The target is a YdhG-like domain-containing protein from Actinomycetota.

Target sequence: MTDPTDPTAHDVPDDVRAFLDAVEGPTRRRDAQTLLALMRRVTGLPPELHGTIVGFGRYRYEYASGRSGEAPAAAFAPRRANSVVYLMDGTGAHADDLARLGPHRTGTGCLYLTNLAQVDLVVLEKVVADAYAALTAGTYGLRAREGGAAG

Starting minibinder: GVKKVIEAVEEMIEKTKDESGLDALDMLLYDIQVLGLDEKEARKELKEIYEKYLKDDEELKKIYFKLMSQ

Modelled complex:
Amino acid sequence: MTDPTDPTAHDVPDDVRAFLDAVEGPTRRRDAQTLLALMRRVTGLPPELHGTIVGFGRYRYEYASGRSGEAPAAAFAPRRANSVVYLMDGTGAHADDLARLGPHRTGTGCLYLTNLAQVDLVVLEKVVADAYAALTAGTYGLRAREGGAAG
Amino acid sequence: GVKKVIEAVEEMIEKTKDESGLDALDMLLYDIQVLGLDEKEARKELKEIYEKYLKDDEELKKIYFKLMSQ
């Protein structure tokens, strides 16, 4: 249901809105709306739903293996236990900012956040913006999961 | 096809207690849903994740073997 007081309601595709409305748990739903707004601000672009992942923008990648394509340059997923923020330039690239973020966990390309009320959203927005800029600067040859190897 | 792999991975993500396994499962789900990893490759990667991180979890073992019987 579109809410005219929601600043993001008019640019959110129906499938994204339905997905986010169905997210269980008030913390997860609130945090998903926070991430939606944050990533729209960073990218200037509407969200797109990729299964259970909400993505923004596009970057081009090429692997040494010959695999190439495009992927969202910013993305998040609301999971039961946490929100996942995808940092496809590698979480290690953001180590100094993540040290100032507040409670979190990292994998190679995933940032896990159990409650956005407990983290510094200015820092989080900077991390997402920096990752977005790095990924969209040109053809990106590195993926966090594959150790950053050129495609 | 790959839809059954997605469903199994999503259930594993919800249930796993292993943090390294969770990271690997989230990245696999991304590769399937965003990057279009095909079913054959997805099953191969899931087998590797399961054997490395998840095989001692009886609940995840049931999910894994149910999927692999399909």
């Amino acid at each position: 249901m579109t809410d005219p007081t929601d600043p993001t309601a008019h640019d959110v595709p129906d499938d994204v809105r339905a997905f986010l409305d169905a997210v269980e748990g008030p913390t997860r739903r609130r945090d998903a709306q926070t991430l939606l707004a944050l990533m729209r601000r960073v990218t200037g672009l509407p969200p797109e739903l990729h299964g259970t992942i909400v993505g923004f923008g596009r970057y081009r990648y090429e692997y040494a293996s010959g695999r190439s394509g495009e992927a969202p340059a910013a993305a998040f997923a609301p999971r039961r236990a946490n929100s996942v923020v995808y940092l496809m330039d590698g979480t290690g690239a953001h180590a100094d900012d993540l040290a100032r973020l507040g409670p979190h966990r990292t994998g190679t390309g995933c940032l896990y956040l159990t409650n956005l009320a407990q983290v510094d959203l200015v820092v989080l927005e900077k991390v997402v913006a920096d990752a977005y800029a790095a990924l969209t600067a040109g053809t990106y040859g590195l993926r966090a999961r594959e150790g950053g190897a050129a495609g | 096809g790959v839809k059954k792999v997605i469903e199994a991975v999503e259930e594993m993500i919800e249930k796993t207690k292993d943090e390294s396994g969770l990271d690997a499962l989230d990245m696999l789900l991304y590769d399937i849903q965003v990057l279009g990893l095909d079913e054959k490759e997805a099953r191969k990667e899931l087998k590797e994740i399961y054997e490395k991180y998840l095989k001692d979890d009886e609940e995840l073992k049931k999910i894994y073997f149910k999927l692999m019987s399909q």

All structures and effects described here are computed predictions, and none has been checked by experiment.

## Candidate 1: L29Y and E45Q

Together, L29Y in the binder's second helix and E45Q in its third were predicted to leave binding about the same. L29 had only grazed the target's T52 and R79, whereas the longer tyrosine hydrogen-bonded to T52 and packed against T52 and I53. However, the binder's Q33 lost a hydrogen bond to T52, and neutral Q45 gave up the salt bridge to the target's R145. Gains and losses may have cancelled, and the starting design remained the current lead.

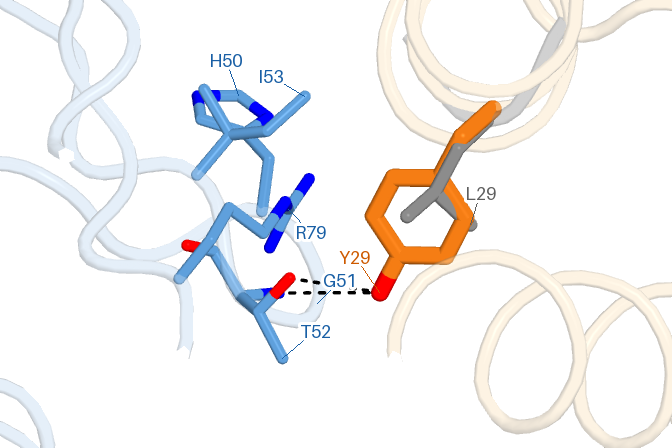
L29Y near target residues G51, T52, I53 and R79, with the old side chain in gray, the new one in orange and the target in blue. Throughout, dashed lines are the polar contacts of just the one model drawn; the text counts only contacts that most of the models share.

## Candidate 2: E14D

E14D, in the first helix, was predicted to boost binding. Glutamate had rested against R80 in a target loop, and aspartate kept that contact while adding a salt bridge. The charge was unchanged, so the shorter side chain probably just placed its carboxylate better beside the arginine. This candidate became the current lead.

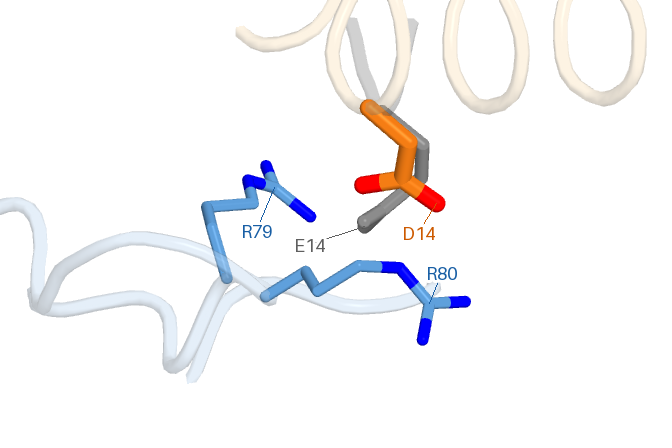
E14D with the target's R79 and R80.

## Candidate 3: M27E

Predicted binding hardly moved with M27E, in the second helix. Methionine had packed against the target's M88 and C110, while glutamate lay against R145 instead. An acid is a poor partner for those sulfur-containing side chains but a reasonable neighbor for arginine, so one modest contact may have replaced another. M27 was kept.

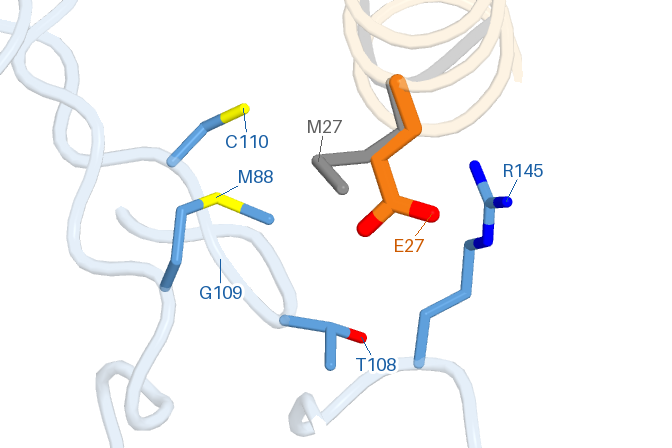
M27E among target residues M88, C110 and R145.

## Candidate 4: D23S and M27Y

The pairing of D23S and M27Y, a turn apart on the second helix, was predicted to diminish binding. D23 had formed a salt bridge with the target's R105, hydrogen-bonded to Y112 and packed on G107. Small, uncharged serine made only glancing contact. Y27 still packed on the target's M88 and traded C110 for packing and a backbone hydrogen bond at G109. Losing the aspartate seems the likelier cause, though neither change was tried alone. Both were dropped.

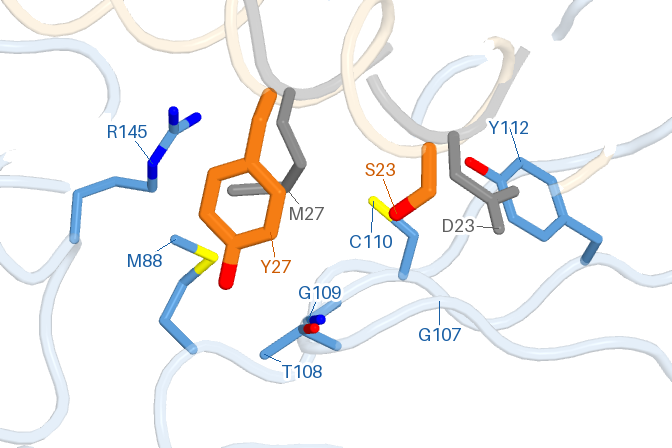
D23S and M27Y beside the target's M88, G107, G109, C110 and Y112.

## Candidate 5: D31Y and Q33K

Combining D31Y and Q33K in the second helix was predicted to diminish binding sharply. D31 had formed salt bridges with the target's R143 and R145, which tyrosine could not replace, and the ring merely brushed Y63 and R145. K33 still hydrogen-bonded to the target's T52 but no longer packed on G51. Removing an acid and adding a base probably suited this arginine-rich surface poorly. The current lead stayed as it was.

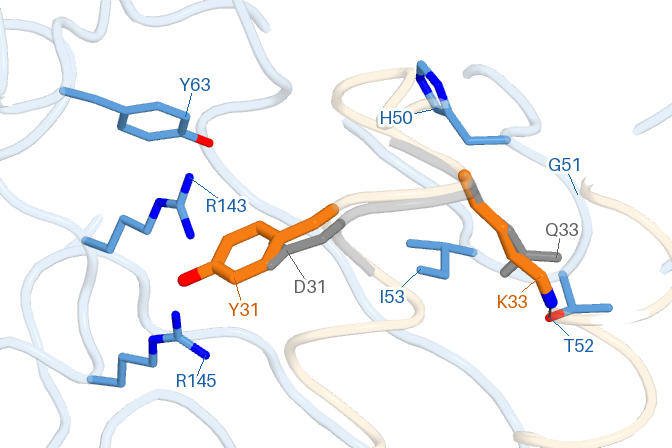
D31Y and Q33K with target residues G51, T52, Y63, R143 and R145.

## Candidate 6: E10S and Q33E

E10S in the first helix, made along with Q33E in the second, was predicted to boost binding. E10 had hydrogen-bonded to the target's T52, and serine had no lasting contact. Meanwhile E33 kept the glutamine's contacts with G51 and T52, and added packing on T52 and a hydrogen bond to its backbone. A carboxylate is a good acceptor for such a loop, and removing E10 may have left T52 more available to it. The credit could not be divided, and both changes entered the current lead.

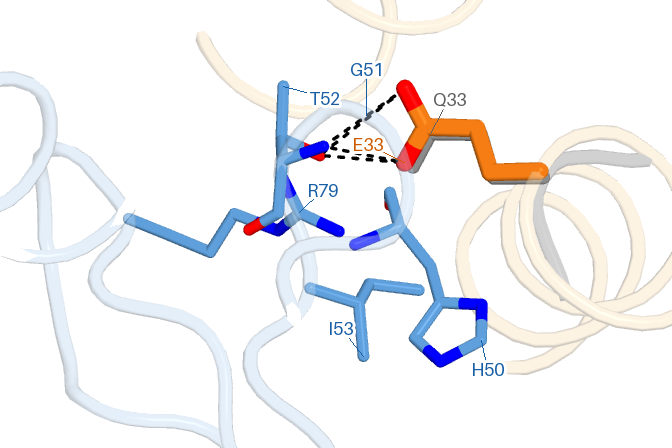
Q33E at the target's H50, G51, T52 and I53.

## Candidate 7: M27A

Trimming the side chain with M27A had little predicted effect on binding. Alanine lost the packing on the target's M88 and C110 and was barely within reach of R145. The binder's D26 also stopped packing on the target's Y112. As with glutamate at this position, the result suggested that the methionine's contacts contributed little. The change was not carried forward.

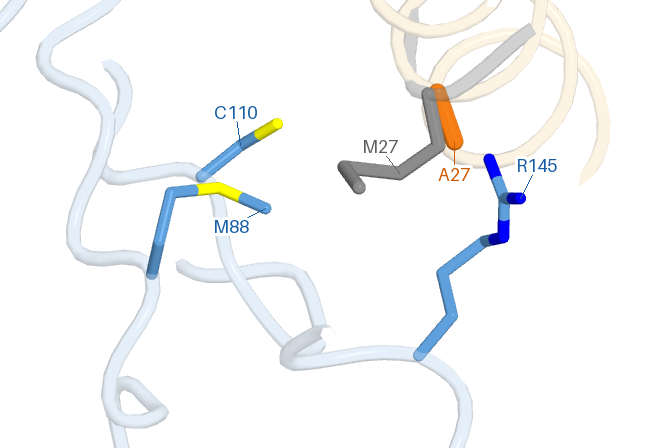
M27A facing the target's M88, C110 and R145.

## Candidate 8: D26I

A boost in binding was predicted for D26I, in the middle of the second helix. Aspartate had made a salt bridge with the target's R79, and had hydrogen-bonded to and packed on Y112. Isoleucine gave up the polar bonds and settled against V84, Y86, C110 and Y112, while the binder's M27 lost contact with C110. Those target residues form a largely hydrophobic patch on the strands. Covering it with a nonpolar side chain was probably worth more than the salt bridge, especially since a charge is costly to bury. I26 joined the current lead.

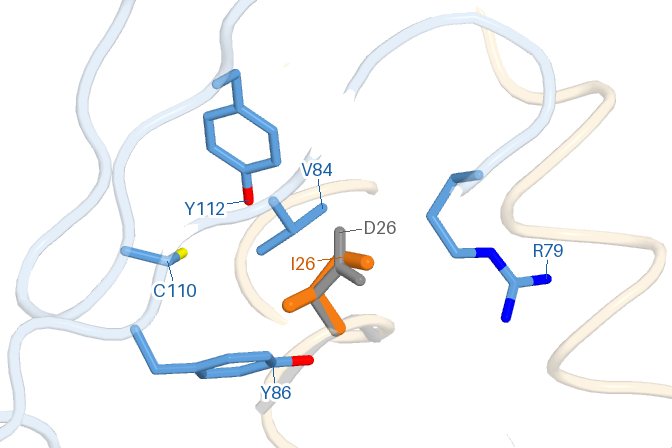
D26I against target residues R79, V84, Y86, C110 and Y112.

## Candidate 9: D23V and E33N

With D23V and E33N, toward opposite ends of the second helix, binding was predicted to diminish greatly. The binder took up a different pose, in which V23 only skimmed the target's Y86 and R145 and the aspartate's bonds to R105 and Y112 were gone. N33, shorter than glutamate, made no stable contact with the G51–T52 loop or any other part of the target. Removing polar anchors at both ends may have let the helix move. Neither change was kept.

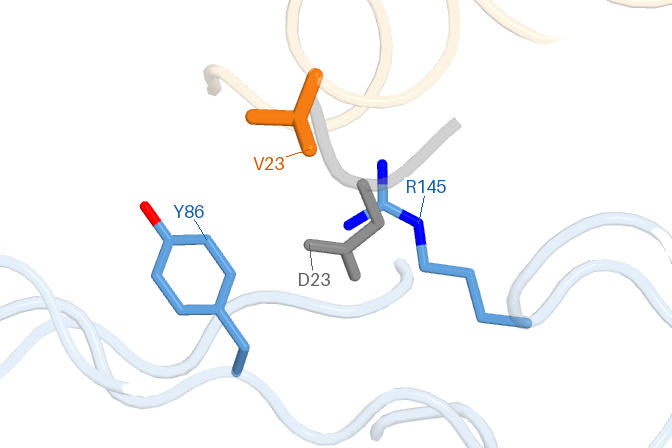
D23V near the target's Y86 and R145, with the old binder laid onto the new pose.

## Candidate 10: E19P

E19P, at the start of the second helix, was predicted to diminish binding. Glutamate had lain against the target's R105, whereas proline scarcely reached R105 or T106. The binder's M27 regained its contact with C110, evidently without making up the difference. Proline is often tolerated at the start of a helix, so the loss of a long, acidic neighbor for the arginine is a plausible explanation. E19 stayed.

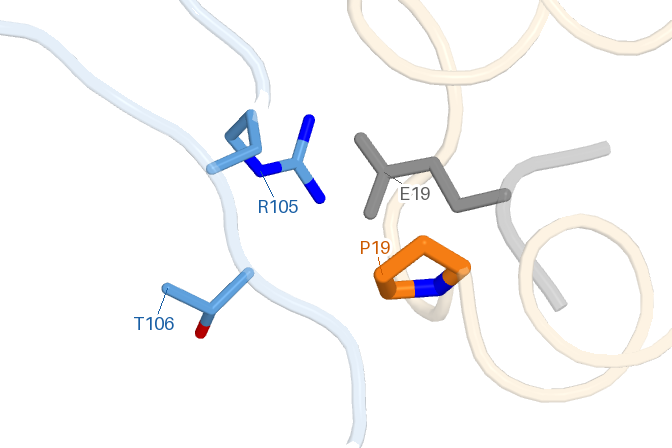
E19P beside the target's R105 and T106.

## Candidate 11: Y30I and E33R

Making Y30I and E33R together in the second helix was predicted to diminish binding severely. No reliable pose emerged, so the new contacts could not be read. Y30 had spanned the target's I53, Y86 and M88, a surface that the smaller isoleucine may not cover. Arginine replaced the hydrogen-bond acceptor that had engaged the target's T52 with a bulky, positive donor. Either could have been responsible, and the candidate was set aside.

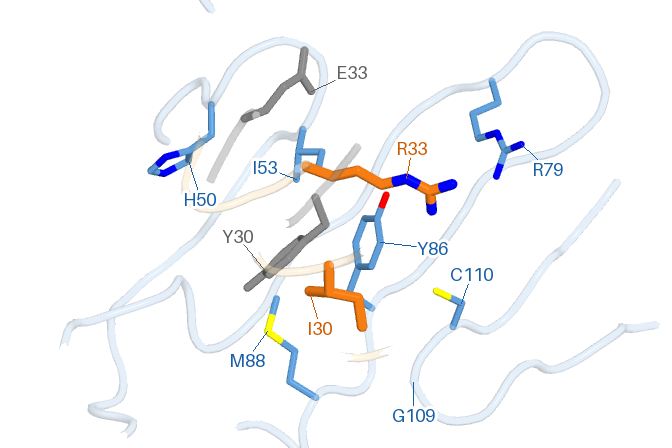
Y30I and E33R with target residues H50, I53, R79, Y86 and M88.

## Candidate 12: L22Y and E39G

L22Y in the second helix and E39G in the third were jointly predicted to boost binding. Leucine had packed only on the target's Y112. Tyrosine kept that contact and extended to N82, packing against it and forming a hydrogen bond. The binder's I26 also gained packing on the target's R79, and M27 on C110. Position 39 had no persistent target contact before or after, which makes the tyrosine's reach and hydroxyl the more obvious explanation, although an indirect effect of glycine cannot be excluded. Both changes passed into the current lead.

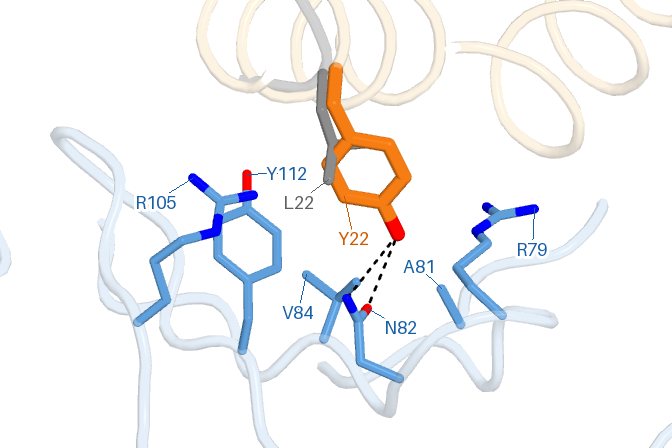
L22Y among the target's R79, N82, V84 and Y112.

## Candidate 13: E19V

On its own, E19V was predicted to diminish binding substantially. Like proline, valine made only faint contact with the target's R105 and T106, and this time the pose shifted. The binder's I6 and S10 moved against the target's R79, and the S10 backbone hydrogen-bonded to N82. In exchange, D14 lost its packing on R80, and Y22 lost both its hydrogen bond to N82 and its packing on Y112. Glutamate beside R105 may help hold this end of the helix in place, though it is unclear why valine disturbed the pose so much. The change was discarded.

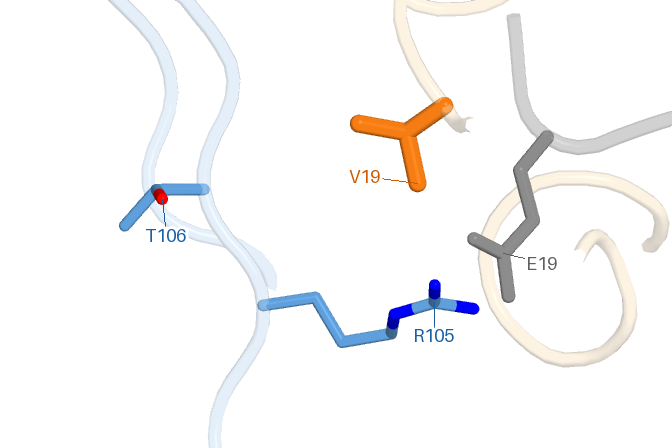
E19V next to target residues R105 and T106.

## Candidate 14: D23I and V34E

Binding was predicted to diminish steeply with D23I and V34E, both in the second helix. The binder had no dependable placement on the target. Isoleucine could not reproduce the aspartate's bonds to the target's R105 and Y112. V34 had nestled among the target's H50, I53, A71 and P72, a mostly nonpolar pocket where a larger, charged side chain would probably fit badly. The two effects could not be separated, and the current lead was retained.

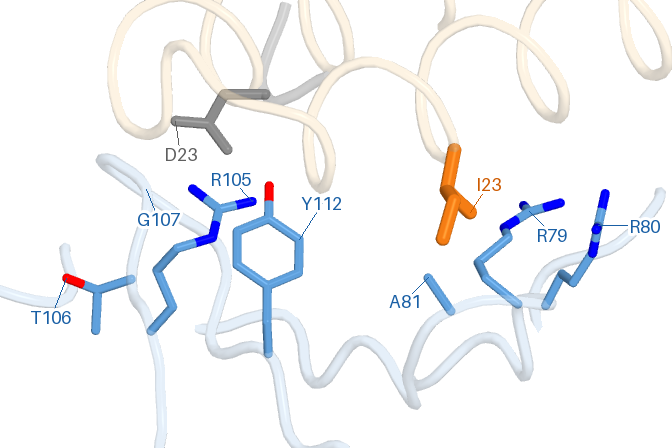
D23I near the target's R105, G107 and Y112, with the variant laid onto the earlier design's pose.

## Candidate 15: Y30I and E33V

Y30I, this time paired with E33V, was predicted to diminish binding drastically. Again the pose was too uncertain to interpret. The ring that had covered the target's I53, Y86 and M88 was gone, and valine's side chain could not hydrogen-bond to T52. Both candidates containing Y30I also replaced E33, so the tyrosine's own contribution remained unresolved. These changes were not adopted.

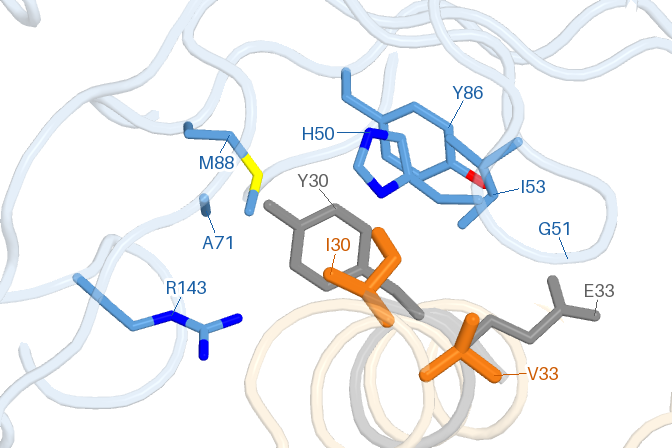
Y30I and E33V with the target's G51, I53, Y86 and M88.

## Candidate 16: E33Q

Restoring glutamine with E33Q left predicted binding essentially unchanged. Q33 lost the packing on the target's T52 but still touched G51 and hydrogen-bonded to T52, including its backbone. Elsewhere, the binder's D14 gained a salt bridge with the target's R79. Length and hydrogen bonding therefore seemed to matter more than charge at position 33, which cautions against crediting Q33E alone for the result of candidate 6. E33 remained in place.

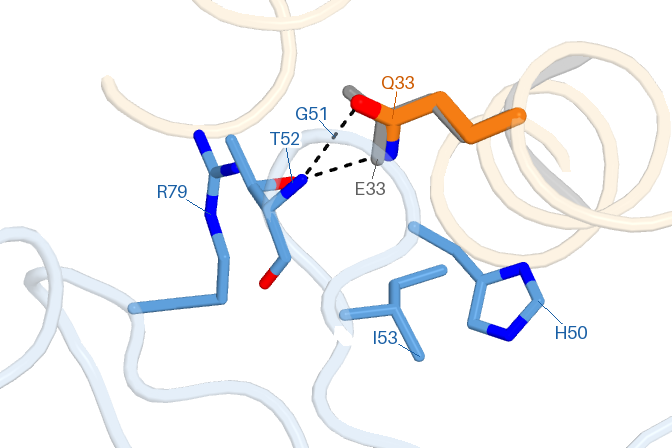
E33Q at target residues G51, T52 and I53.

## The resulting design

The best design overall was candidate 12, carrying E10S, E14D, L22Y, D26I, Q33E and E39G. It was predicted to bind far better than the starting minibinder, with a confidently modelled interface.

Final sequence: GVKKVIEAVSEMIDKTKDESGYDALIMLLYDIEVLGLDGKEARKELKEIYEKYLKDDEELKKIYFKLMSQ

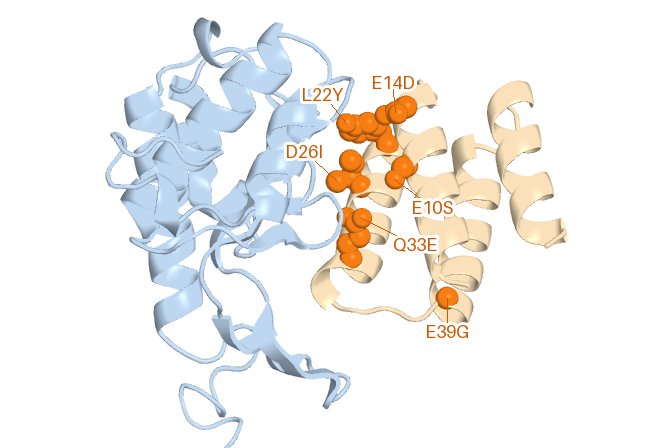
The final complex, with the target in pale blue, the binder in pale orange and the side chains that differ from the start as orange spheres.

## What the target wants from a binder

The predictions favor a helix that lays nonpolar side chains across the target's strands, with polar anchors toward either end. The clearest preference in the center is for a hydrophobic residue such as isoleucine at binder position 26, over the target's V84, Y86 and Y112. Tyrosine at 22 appears useful for reaching N82. Y30 over I53, Y86 and M88, and V34 in the pocket around A71 and P72, look worth keeping, though both were only changed alongside other residues. Position 27 tolerates methionine, alanine or glutamate.

Around the edge, the predictions favor acids near the target's arginines: aspartate at binder position 14 for R80, glutamate at 19 for R105, and probably aspartate at 23 for R105 and Y112. Position 33 suits glutamate or glutamine, both able to reach and hydrogen-bond to T52.

They argue most directly against proline or valine at 19. On the less certain evidence of paired changes, they also argue against replacing D23 or D31, shrinking Y30, putting a charge at 34, or using a short or positively charged side chain at 33.